The target is the regulatory protein RecX from Gammaproteobacteria, a modulator of the recombinase RecA. The site is a largely helical surface on which small and aliphatic side chains lie among many arginines and lysines.

Target sequence: MAKRETGCQTESEVYATAVGLLARREHSQRELETKLKTRGVMPELIESVLNRLVDERLQSDERFAEAYLRQRSGKGYGPRRIVAELRERGVDDALVSAQFREAVAQGEIDWYERAASVYSKKFGDRPIEDMKERAKRMRFLQYRGFDHDHIAVVLEGE

Starting design, an 83-residue minibinder: DEIEEILEIVIDILEAILESGGISSEQRRILRRLYYYALFVQAARKLGLDPVEIFLEGLEDDRFDRDDRDDRDDDDDDDEDDR

Initially, the binder's second helix lies across target Ala16, Val19, Gly20, Leu22, Ala23 and Leu58. Its third helix passes target Arg24, and an acidic tail reaches more distant arginines. All structures and effects on binding are computed predictions, not measurements. Each candidate carries mutations in the binder and is compared with the reference, the best design up to that point.

The predicted effect of R32N/L59V is a large loss in affinity. In the reference, binder Arg32 rests against target Arg63 despite their like charges, and binder Leu59 against target Arg24. Both replacements are shorter and may not reach these partners, but the candidate has no reliable pose in which to check this.

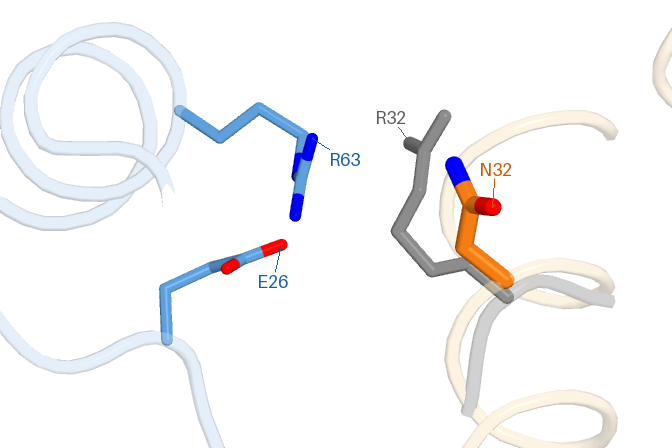
R32N overlaid on the earlier pose near target Glu26 and Arg63, with the old side chain in gray, the new one in orange and target residues in blue. These views use one predicted model apiece and draw its polar contacts as dashes; only those that persist from model to model count as bonds in the text.

If R32F/L49I is introduced, binding is expected to weaken sharply. Binder Leu49 is a loop residue with no steady target contact, whereas Phe32 replaces the arginine beside target Arg63. The complex again cannot be placed with confidence. Position 32, common to both candidates so far, is the likelier cause, although it is not changed alone.

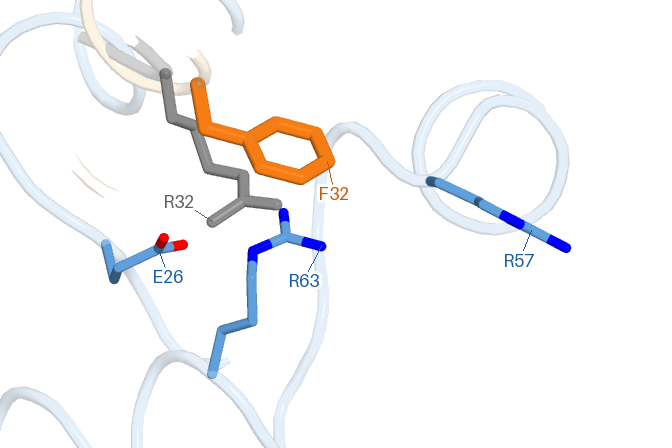
R32F with target Glu26, Arg57 and Arg63.

Under the L39F/F55L variant, interaction with the target is predicted to be strongly disfavoured. In the reference, binder Leu39 meets target Leu58, and binder Phe55 lies against target Arg24 with a backbone hydrogen bond. A rigid ring at position 39 could crowd the leucine pairing, but no dependable pose emerges to confirm it.

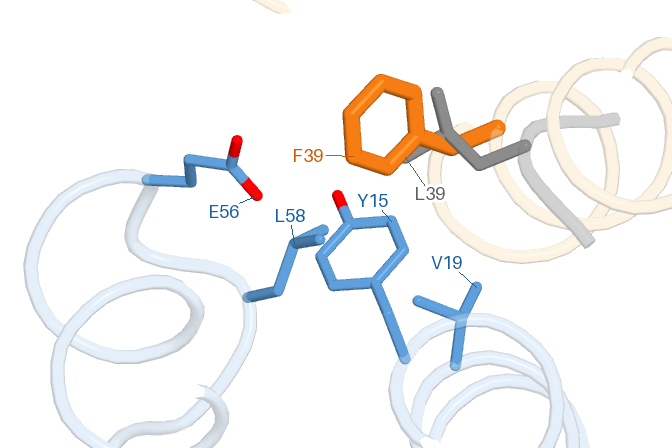
L39F with target Tyr15, Val19, Glu56 and Leu58.

For L59N/D62E, the prediction is a gain in affinity, and this candidate becomes the reference. Binder Leu59 and Asp62 both previously lay against target Arg24. In the shifted pose, Asn59 only grazes that residue, and Glu62 forms a backbone hydrogen bond with target Arg25. Polar and acidic groups plausibly suit this exposed, basic edge, although the contacts do not clearly explain the gain.

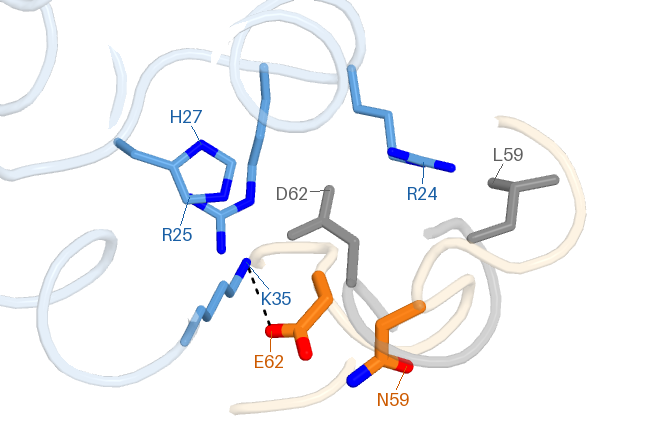
D62E and L59N with target Arg24, Arg25, His27 and Lys35.

With R32Y/D68S introduced, modelled binding weakens greatly. Binder Tyr32 still contacts target Arg63 and removes the like-charge pairing, but Ser68 gives up the salt bridge to target Arg72. As the pose moves, binder Arg29 loses its salt bridge to target Glu66, and binder Arg33 loses contacts with target Leu22 and Arg25. New contacts elsewhere apparently do not compensate.

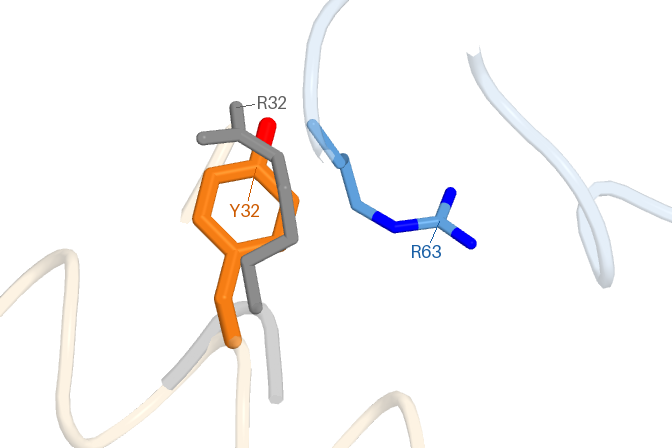
R32Y beside target Arg63, with the old binder overlaid on the new pose.

In the L47A/F55Q variant, the computed interaction is favoured, and both mutations are carried forward. Binder Ala47 keeps the contacts that leucine made with target Ser12 and Glu13, while Gln55 gives up those of phenylalanine with target Arg24. The pose adjusts, bringing binder Ala43 against target Tyr15 and binder Leu49 against target Glu13. Less bulk may let this end of the helix settle closer, though either mutation could be responsible.

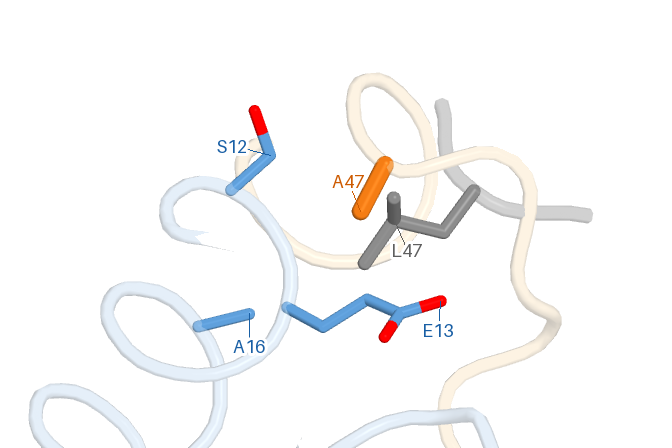
L47A with target Ser12, Glu13 and Ala16.

R63H/E80Y probably makes no real difference to predicted affinity, and the reference stands. Binder Arg63 only brushes target Arg25, and histidine is similarly marginal, skimming target Arg25 and Gln71. Neither residue at binder position 80 engages the target steadily. Binder Asp79 loses a salt bridge to target Lys136 along with an unfavourable approach to target Glu133, changes that may offset each other.

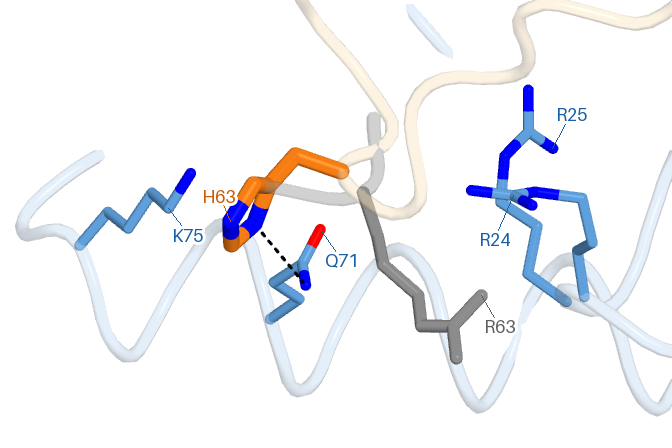
R63H with target Arg24, Arg25, Gln71 and Lys75.

If Y37K/L49M is introduced, binding is predicted to fall steeply. Binder position 37 makes only slight contact with target Ala23 as either residue. Position 49, however, moves from target Glu13 to Ala16 and Val19, and the binder adopts a different pose. Added positive charge near a basic surface, or competition from methionine for the patch occupied by binder Phe40, could underlie the rearrangement.

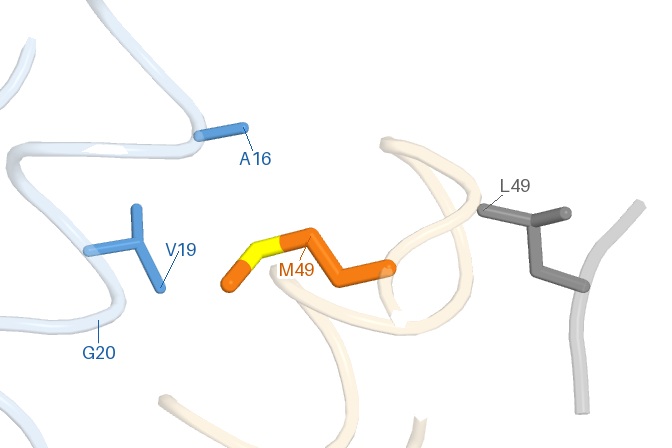
L49M with target Ala16, Val19 and Gly20, with the old binder overlaid on the new pose.

Under the L56V/F64T variant, the interaction is expected to be essentially unaffected, and neither mutation is kept. Binder position 56 has no steady contact before or after. Threonine at 64 abandons the broad packing of phenylalanine against target Arg25, Phe64, Ala67, Tyr68 and Gln71. In the shifted pose, binder Asn59 hydrogen bonds to target Arg24 and binder Asp61 pairs with target Arg39, which may make up for the lost ring.

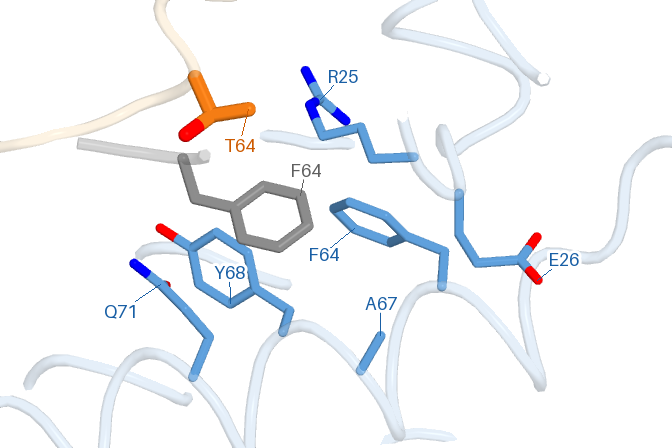
F64T with target Arg25, Glu26, Phe64, Ala67, Tyr68 and Gln71.

The predicted outcome of R32Y/F40V is a marked drop in affinity. Binder Tyr32 makes no steady contact, and Val40 leaves the phenylalanine's place over target Ala16, Val19 and Gly20 for Leu22, Ala23 and Leu58. Binder Arg33 also loses contacts with target Leu22, Arg25 and Glu26. Valine may be too small to hold the helix in register, but R32Y has already appeared in a much weaker prediction and may contribute.

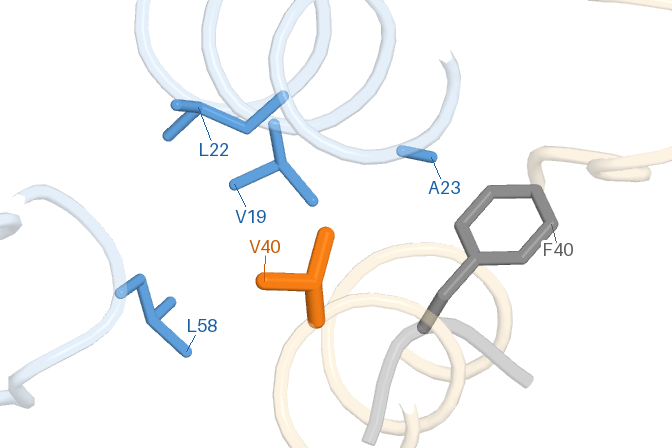
F40V with target Val19, Leu22, Ala23 and Leu58, with the old binder overlaid on the new pose.

Introducing R33K/E62A is expected to weaken binding substantially. Binder Arg33 hydrogen bonds to the backbone of target Leu22, lies against target Arg25 and forms a salt bridge with target Glu26. Lys33 retains none of this as the pose shifts, suggesting that charge alone cannot replace the branched guanidinium group. Binder Ala62 gains a backbone hydrogen bond to target Gln71, whereas Glu62 has no steady contact in the current reference.

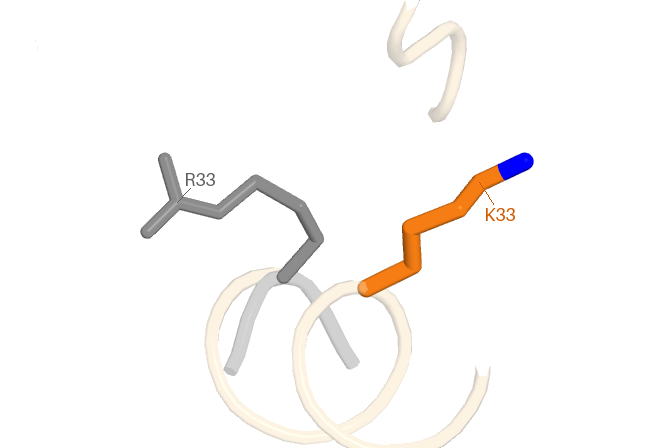
R33K, with the old binder overlaid on the new pose and no target residue close enough to be drawn.

With the R63L/R69Q variant, the modelled interaction stays about the same, so the reference is retained. Binder Leu63 rests on target Arg25, which arginine only skimmed, and position 69 remains without a steady partner. Removing these positive charges brings no evident benefit, probably because both are peripheral.

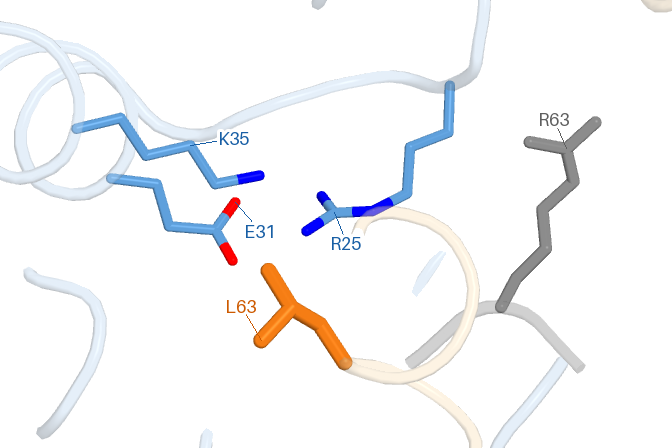
R63L with target Arg25, Glu31 and Lys35, with the old binder overlaid on the new pose.

For L39H/E57R, the computed result is a large loss in affinity. Histidine puts a polar ring where binder Leu39 meets target Leu58, and binder Arg57 reverses a charge at the fringe of target Arg39. Either could be damaging, and no reliable pose is obtained. Together with the earlier phenylalanine candidate, this suggests that position 39 accommodates rings poorly.

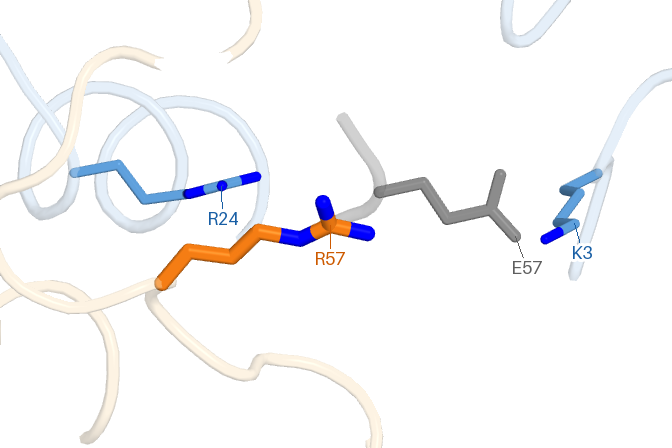
E57R overlaid on the earlier pose near target Lys3 and Arg24.

If Y36W/E60Y is introduced, predicted binding weakens considerably. Binder Trp36 keeps the tyrosine's packing against target Leu22, Ala23 and Leu58 and a hydrogen bond to the Leu58 backbone. It adds target Val19 but loses the hydrogen bond to target Arg63. Binder Tyr60, replacing a glutamate with no steady contact, merely grazes target Arg24. The larger indole may displace the helix, since binder Arg33 loses contacts with target Leu22, Arg25 and Glu26.

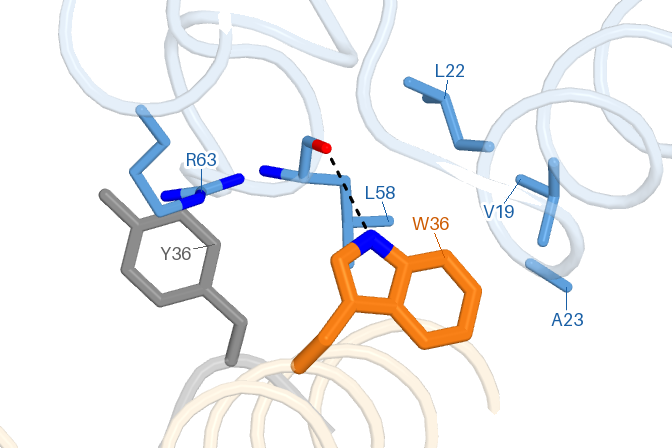
Y36W with target Val19, Leu22, Ala23, Leu58 and Arg63, with the old binder overlaid on the new pose.

Under the I54L/D79T variant, the interaction is predicted to be largely unchanged, and the candidate is set aside. Binder position 54 stays hydrophobic and exchanges target Thr17 for the adjacent Ala16. Binder Thr79 loses both the salt bridge to target Lys136 and the like-charge approach to target Glu133, again suggesting little net contribution from this part of the tail.

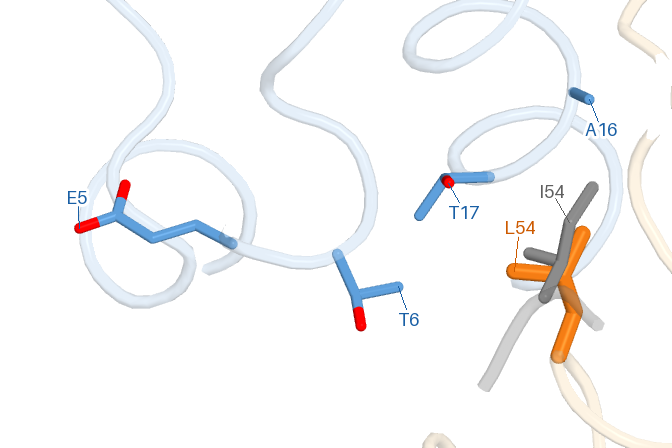
I54L with target Glu5, Thr6, Ala16 and Thr17.

The prediction for F40Y/E62F is a steep loss in affinity. Binder Tyr40 leaves target Ala16 and Gly20 for Leu22, Ala23 and Leu58, hydrogen bonding to the Leu58 backbone. Binder Phe62, in place of an unengaged glutamate, takes over the surface around target Ala67 and Gln71 from binder Phe64. Tyrosine thus migrates much as valine did, which suggests that the original patch suits a large ring without a polar tip.

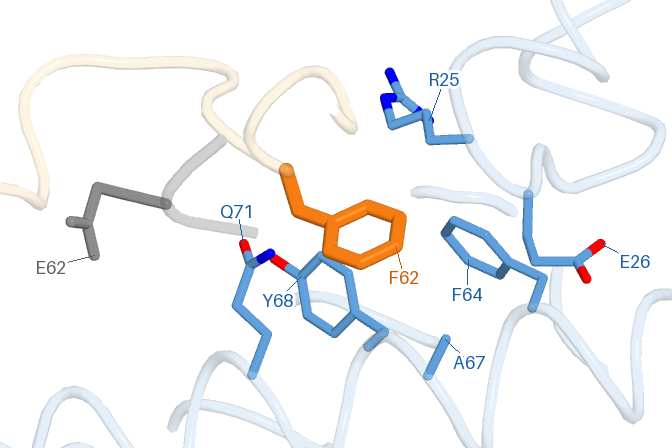
E62F with target Arg25, Glu26, Phe64, Ala67, Tyr68 and Gln71, with the old binder overlaid on the new pose.

Once R33Y/E62Q is introduced, binding is expected to be much weaker. Binder Tyr33 contacts only target Ala23, forfeiting the arginine's backbone hydrogen bond and its salt bridge to target Glu26. Binder Gln62 settles against target Arg24, and binder Phe40 loses target Ala16 as the pose moves. Loss of Arg33 is the more visible explanation, but both candidates that replace it also remove the charge of Glu62.

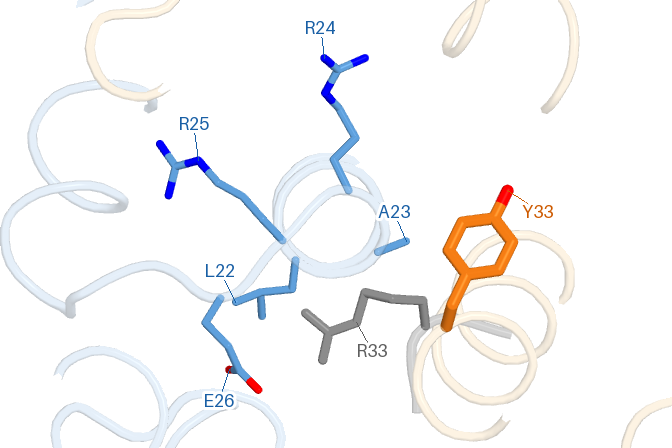
R33Y with target Leu22, Ala23, Arg24, Arg25 and Glu26.

In the G58I/D61E variant, the interaction is predicted to be favoured, and the candidate becomes the reference. Binder Ile58 trades the glycine's backbone hydrogen bond with target Arg24 for packing against target Thr17 and Gly20. Binder Glu61 forms a salt bridge with target Arg39, whereas aspartate only brushed target Arg24. In the new pose, binder Asn59 hydrogen bonds to target Arg24 and binder Glu62 reaches target Leu21 and Lys35, while binder Phe64 disengages. Added nonpolar contact and a longer acidic side chain may together seat the third helix better.

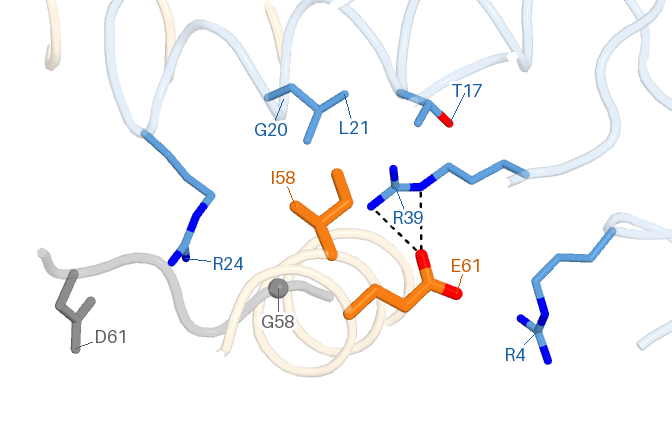
G58I and D61E with target Arg4, Thr17, Gly20, Leu21, Arg24 and Arg39, with the old binder overlaid on the new pose.

This candidate is the best overall and carries L47A/F55Q/G58I/L59N/D61E/D62E. Its interface is modelled with confidence, and its predicted binding is far better than that of the starting design.

Final sequence: DEIEEILEIVIDILEAILESGGISSEQRRILRRLYYYALFVQAARKAGLDPVEIQLEINEEERFDRDDRDDRDDDDDDDEDDR

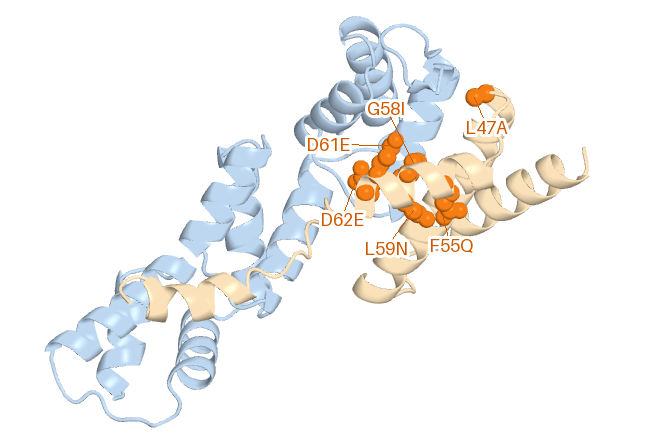
The final complex, with the target in pale blue, the binder in pale orange and side chains that differ from the start as orange spheres.

Because the mutations come in pairs, preferences at single positions remain inferences. The predictions favour a closely fitted nonpolar core on the binder's second helix: Phe40 over target Ala16, Val19 and Gly20, Leu39 against target Leu58, and Tyr36 packed among target Leu22, Ala23 and Leu58 with a hydrogen bond to target Arg63. They also favour binder Arg33 at target Glu26 and the Leu22 backbone, and binder Arg32 despite its like-charged neighbour. Small alanines at binder positions 43 and 47 suit the end of this helix.

On the third helix, the predictions favour an aliphatic residue at binder position 58 against target Thr17 and Gly20, and a polar one at 59 beside target Arg24. Glutamates at 61 and 62 complement target Arg39 and, for the latter, Lys35. Binder positions 63, 64, 69, 79 and 80 appear more tolerant. The changes to avoid are replacing Arg32, Arg33 or Glu62, placing rings at 39, altering the size or polarity of the aromatics at 36 and 40, and possibly adding positive charge at 37 or 57.